Designing a Minibinder for a DnaJ C-Terminal Domain

How can a small protein grip a surface where exposed backbone and oily side chains lie among arginines and lysines? That is the problem posed by this chaperone DnaJ C-terminal domain-containing protein from unclassified Gemmatimonadota. All structures and binding outcomes here come from computation, not measurement.

Target sequence: MDIHCTVPINIAQAVFGTRLKVRTLDGRRMVLKIPPGTSPGQKFRIRAQGVEKNGTRGDQLVEVTVSVPERLSPEQEELFKQFADRAGLKY

Starting 93-residue binder: SRQRYELPGGIEIEIFRHDDDDDDDDDPTLQLVIRLKNGKKFEKRFDEALADFEREKGVIIAINENKDGTMDFQFNSSLKHVEEFLEELLAAL

Each candidate makes substitutions in the binder and is compared with the parent sequence, the best design up to that point.

Problem: What does H18R/I63F, in strands 2 and 4, do?

Solution: Computed binding is essentially unchanged. Arg18 gives up histidine's contact with target Val31 and only grazes target Arg19. Phe63 keeps the backbone hydrogen bond to target Arg45 and adds packing there.

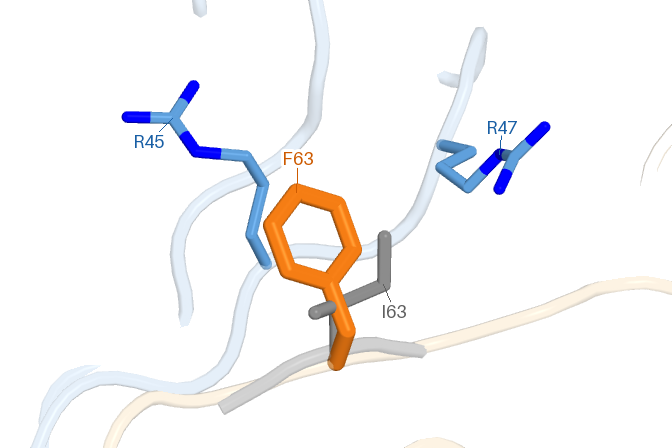
I63F beside target Arg45 and Arg47, with the old side chain gray, the new one orange and target residues blue. These views use one predicted model apiece and draw its polar contacts as dashes; some don't hold up in repeat predictions, and the text doesn't count them.

Problem: How does I60V/Q74E, in a loop and strand 5, fare?

Solution: It brings a large predicted loss. Ile60 lay against target Thr24, Arg28 and Met30, and Gln74 hydrogen-bonded to the target Lys33 backbone. The candidate cannot be placed reliably, so its new contacts are unknown.

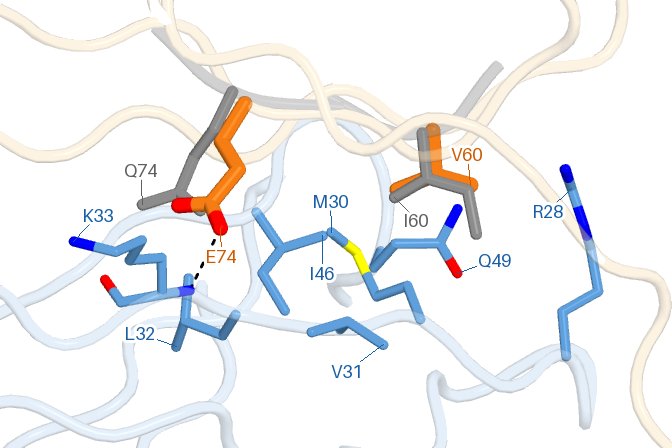
I60V/Q74E near target Arg28, Met30, Leu32 and Lys33.

Problem: What follows from Q31V in strand 3?

Solution: The calculation strongly favors it. Glutamine hydrogen-bonded to the backbone of target Val31, whereas the new valine rests against that residue. Valine suits strands and offers a nonpolar partner, which may explain the gain. Binder Glu14 and Glu43 also acquire salt bridges to target Lys33 and Arg45, respectively. Q31V joins the parent sequence.

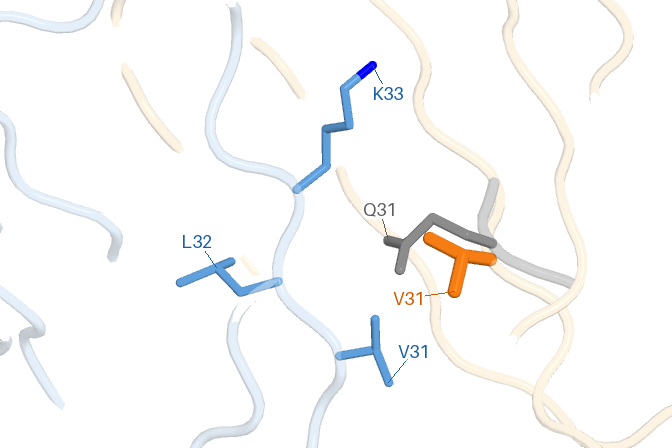
Q31V with target Val31, Leu32 and Lys33.

Problem: What happens with N64A in strand 4?

Solution: Computed binding goes down. Alanine touches target Phe44 as asparagine did, but the newly acquired salt bridges disappear.

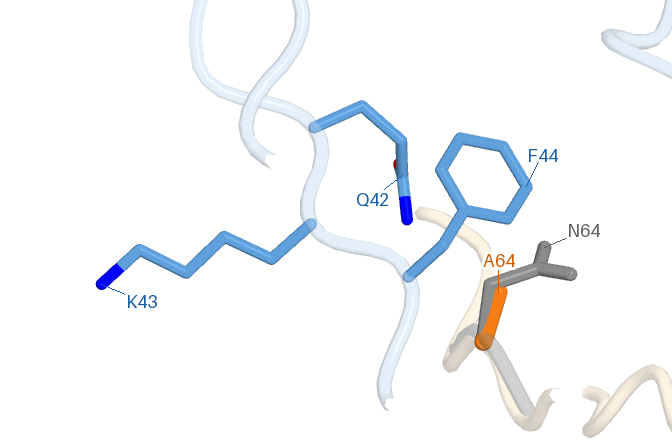
N64A with target Gln42, Lys43 and Phe44.

Problem: And N64A/N66F, both in strand 4?

Solution: The prediction is about level with the parent sequence. Ala64 still meets target Phe44, while Phe66 lies against target Pro35 and Gln42. Asn66 only brushed the proline, so the added packing may offset the alanine's cost.

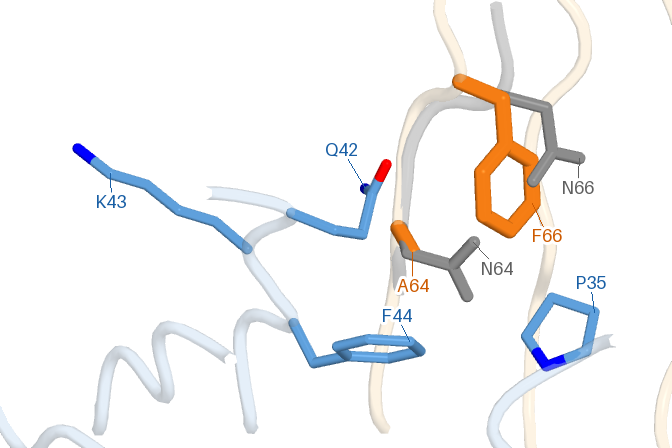
N64A/N66F with target Pro35, Gln42 and Phe44.

Problem: What does N66F do alone?

Solution: It is predicted to destabilize the complex. The ring reaches target Pro35 but not Gln42, and salt bridges to target Lys33 and Arg47 are lost. The effects at binder positions 64 and 66 evidently do not simply add.

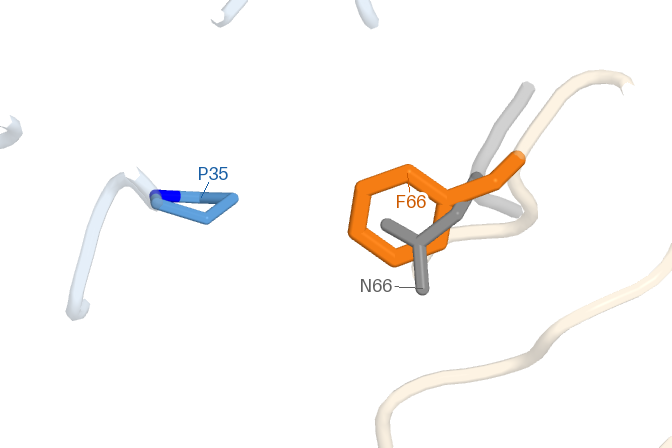
N66F beside target Pro35.

Problem: How does I60F/N76W, with aromatics in a loop and strand 5, compare?

Solution: It is strongly disfavored by the calculation. Phe60 touches more of the target, adding Thr24 and Gln49, but Trp76 loses asparagine's hydrogen bond to the target Val31 backbone. Binder Ala62 also leaves target Met30. Either bulky ring could be responsible.

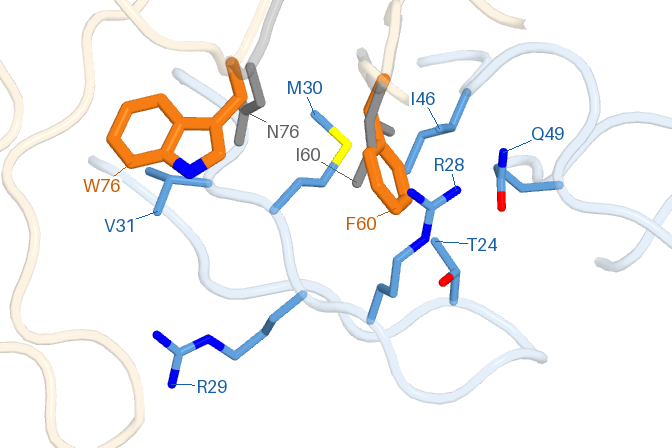
I60F/N76W with target Thr24, Met30, Val31 and Gln49.

Problem: What comes of F16L/R17A in strand 2?

Solution: Computed binding holds roughly steady. Leu16 stays against target Lys33 but lets go of target Arg19, to which Ala17 now makes a backbone hydrogen bond. These changes may balance.

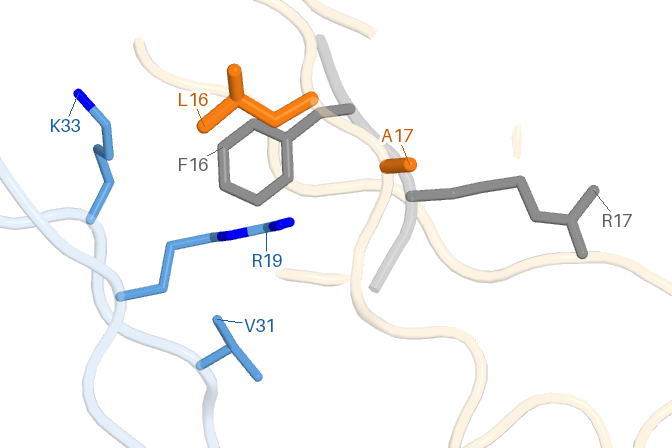
F16L/R17A with target Arg19, Val31 and Lys33.

Problem: What is the effect of E6N in strand 1?

Solution: There is no appreciable predicted change, consistent with neither side chain making lasting contact with the target.

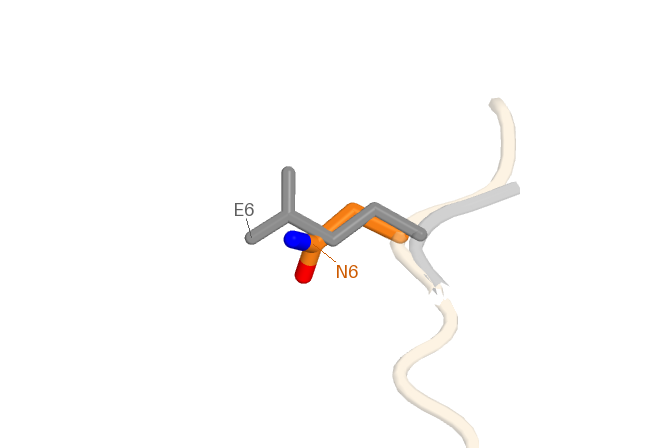
E6N, with no target residue near enough to draw.

Problem: How does N64F in strand 4 perform?

Solution: The result is a predicted loss. The ring extends beyond target Phe44 to Pro35, Gln42 and Lys43, yet binder Glu43 loses its salt bridges to target Arg45 and Arg47. Extra local packing may come at the expense of fit elsewhere.

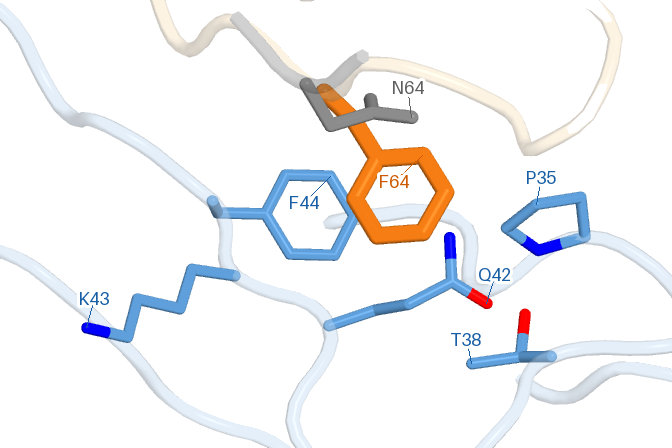
N64F with target Pro35, Gln42, Lys43 and Phe44.

Problem: What about A62F/N64I, also in strand 4?

Solution: Computed binding falls sharply. Phe62 adds target Leu32 to alanine's partners, Met30 and Ile46, and Ile64 retains target Phe44. Binder Glu43 and Leu50, however, disengage from target Arg47, suggesting that the added bulk shifts the binder.

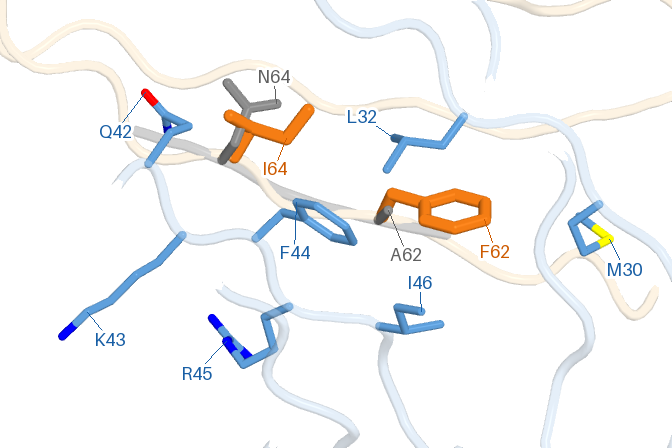
A62F/N64I with target Met30, Leu32, Phe44 and Ile46.

Problem: Where does E43Y/N76H, in helix 1 and strand 5, lead?

Solution: It is predicted to destabilize the complex greatly. His76 preserves asparagine's contacts, but Tyr43 trades salt bridges with target Arg45 and Arg47 for a hydrogen bond and packing at Arg47. The two Val31 residues also separate. Lost charge pairing is a plausible cause, though the substitutions are not tested apart.

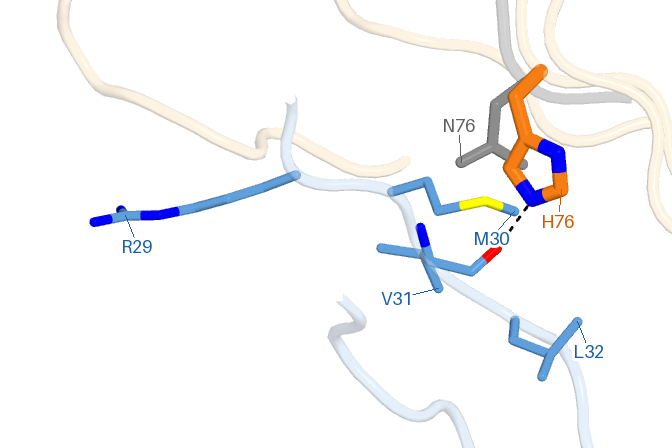
N76H with target Met30 and Val31.

Problem: What does H18R/H81D, in strand 2 and helix 2, produce?

Solution: It gives a predicted gain. Arg18 keeps contact with target Val31 but drops target Lys21, and position 81 has no stable target contact before or after. Nearby, binder Asp19 forms a salt bridge with target Arg19, while Asp47 gains a backbone hydrogen bond to target Arg47. Asp81 might add distant attraction to the basic surface, but neither substitution can be credited alone. Both enter the parent sequence.

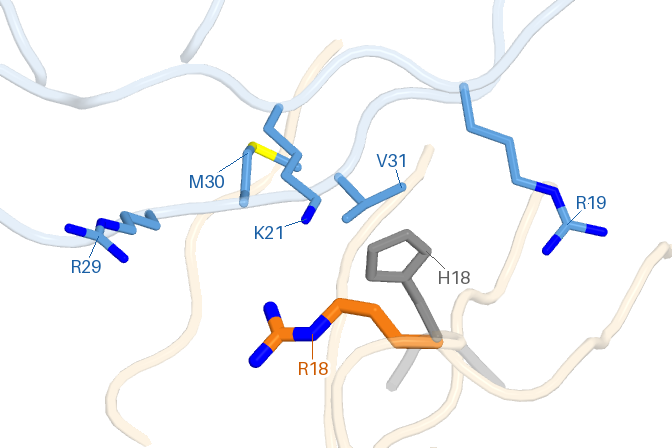
H18R with target Arg19, Lys21 and Val31.

Problem: How does E43L/I63E, in helix 1 and strand 4, turn out?

Solution: The predicted loss is large. Glu63 keeps the backbone bond to target Arg45 and forms a salt bridge with target Arg47, but Leu43 abandons both arginines. Binder Glu14 also loses target Lys33.

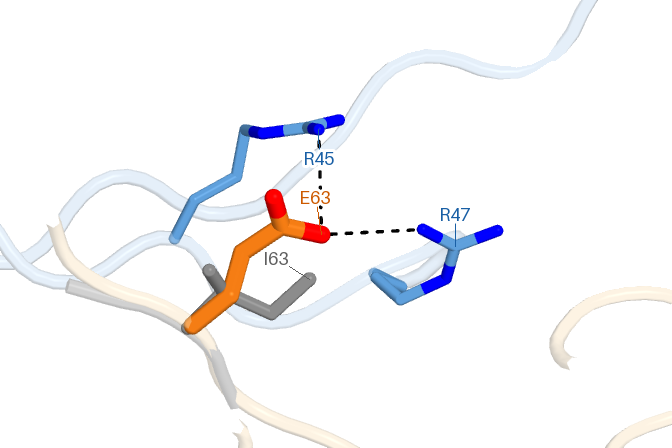
I63E with target Arg45 and Arg47.

Problem: What does E43L do by itself?

Solution: Computed binding again drops steeply. Leucine cannot form salt bridges and only skims target Arg47, and the Glu14 bridge to target Lys33 again vanishes. This substitution suffices for a large loss, supporting a need for negative charge here.

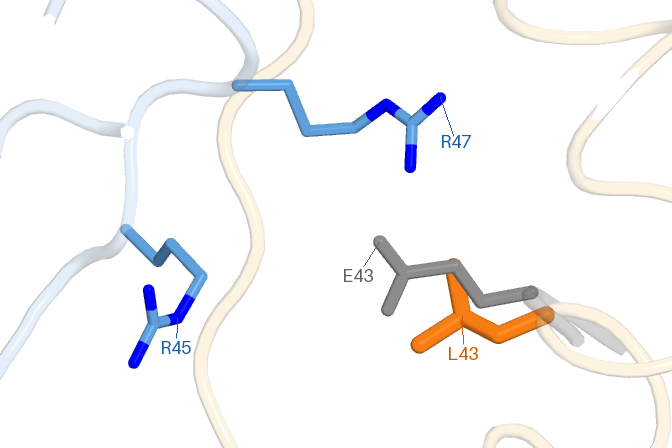
E43L with target Arg45 and Arg47.

Problem: What results from L50I/K67H, in helix 1 and a loop?

Solution: The calculation disfavors it. His67 retains the hydrogen bond to target Ser39, but Ile50 largely loses leucine's contact with target Arg47, and the Glu43 salt bridges break. Isoleucine's different branching may disturb how the helix sits.

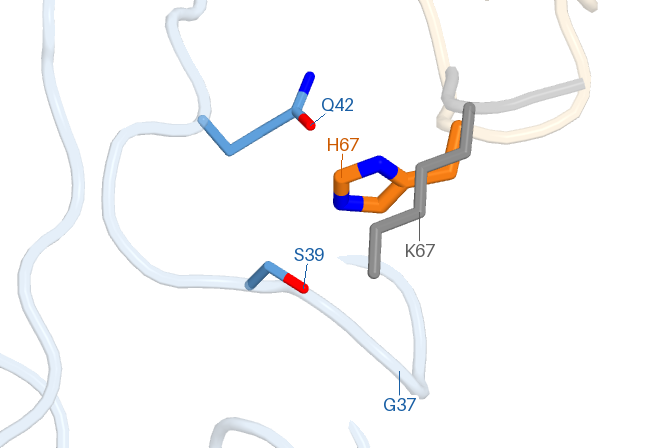
K67H with target Gly37, Ser39 and Gln42.

Problem: How does A49V/N64L, in helix 1 and strand 4, compare?

Solution: Computed binding declines. Position 49 remains without steady target contact, and Leu64 adds target Pro35 to Phe44. As with N64F, broader packing accompanies loss of the Glu43 salt bridges, although Val49 may contribute.

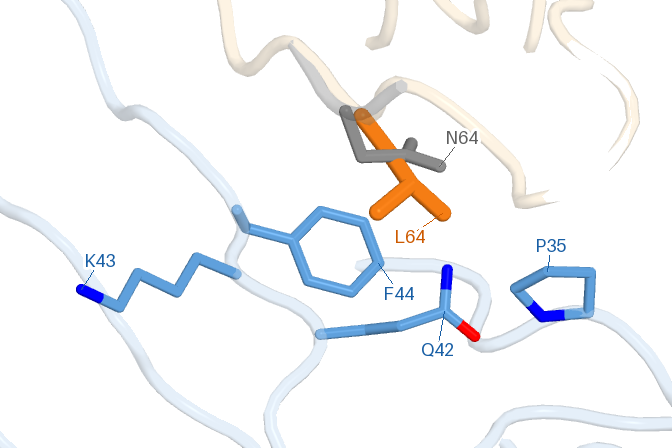
N64L with target Pro35, Gln42 and Phe44.

The best design carries H18R/Q31V/H81D and shows a large predicted gain over the start, with a confidently modelled interface.

Final binder: SRQRYELPGGIEIEIFRRDDDDDDDDDPTLVLVIRLKNGKKFEKRFDEALADFEREKGVIIAINENKDGTMDFQFNSSLKDVEEFLEELLAAL

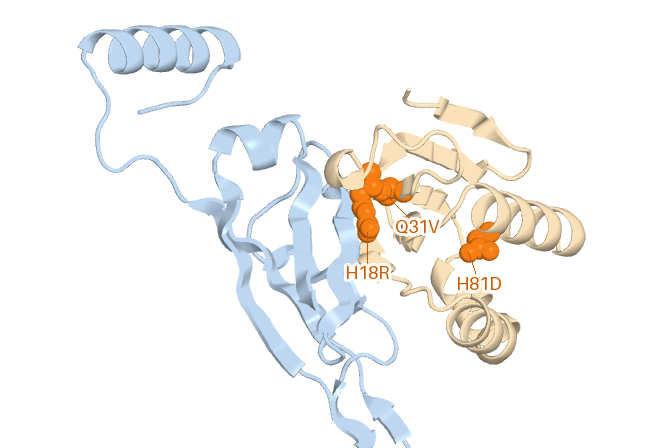
The final complex, with the target pale blue, the binder pale orange and side chains that differ from the start as orange spheres.

What does this target want? The predictions favor backbone pairing of binder Ile61 and Ile63 with target Arg47 and Arg45, flanked by acidic side chains. Glu43 has the clearest support, with Asp47 and Glu54 also meeting target Arg47. Glu14 and Asp19 pair with target Lys33 and Arg19.

The favored packing is compact: binder Val31 against target Val31, Ile60 and Ala62 around target Met30, and Leu50 along target Arg47. Polar Gln74 and Asn76 bond to the target backbone, and no replacement improves on Asn64 beside target Phe44. The evidence at binder positions 50, 60, 62, 74 and 76 is less firm because it comes from paired substitutions.

The calculations argue against removing the charge at binder position 43 and against adding bulk along strand 4 just to touch more surface, since such packing repeatedly comes with lost salt bridges.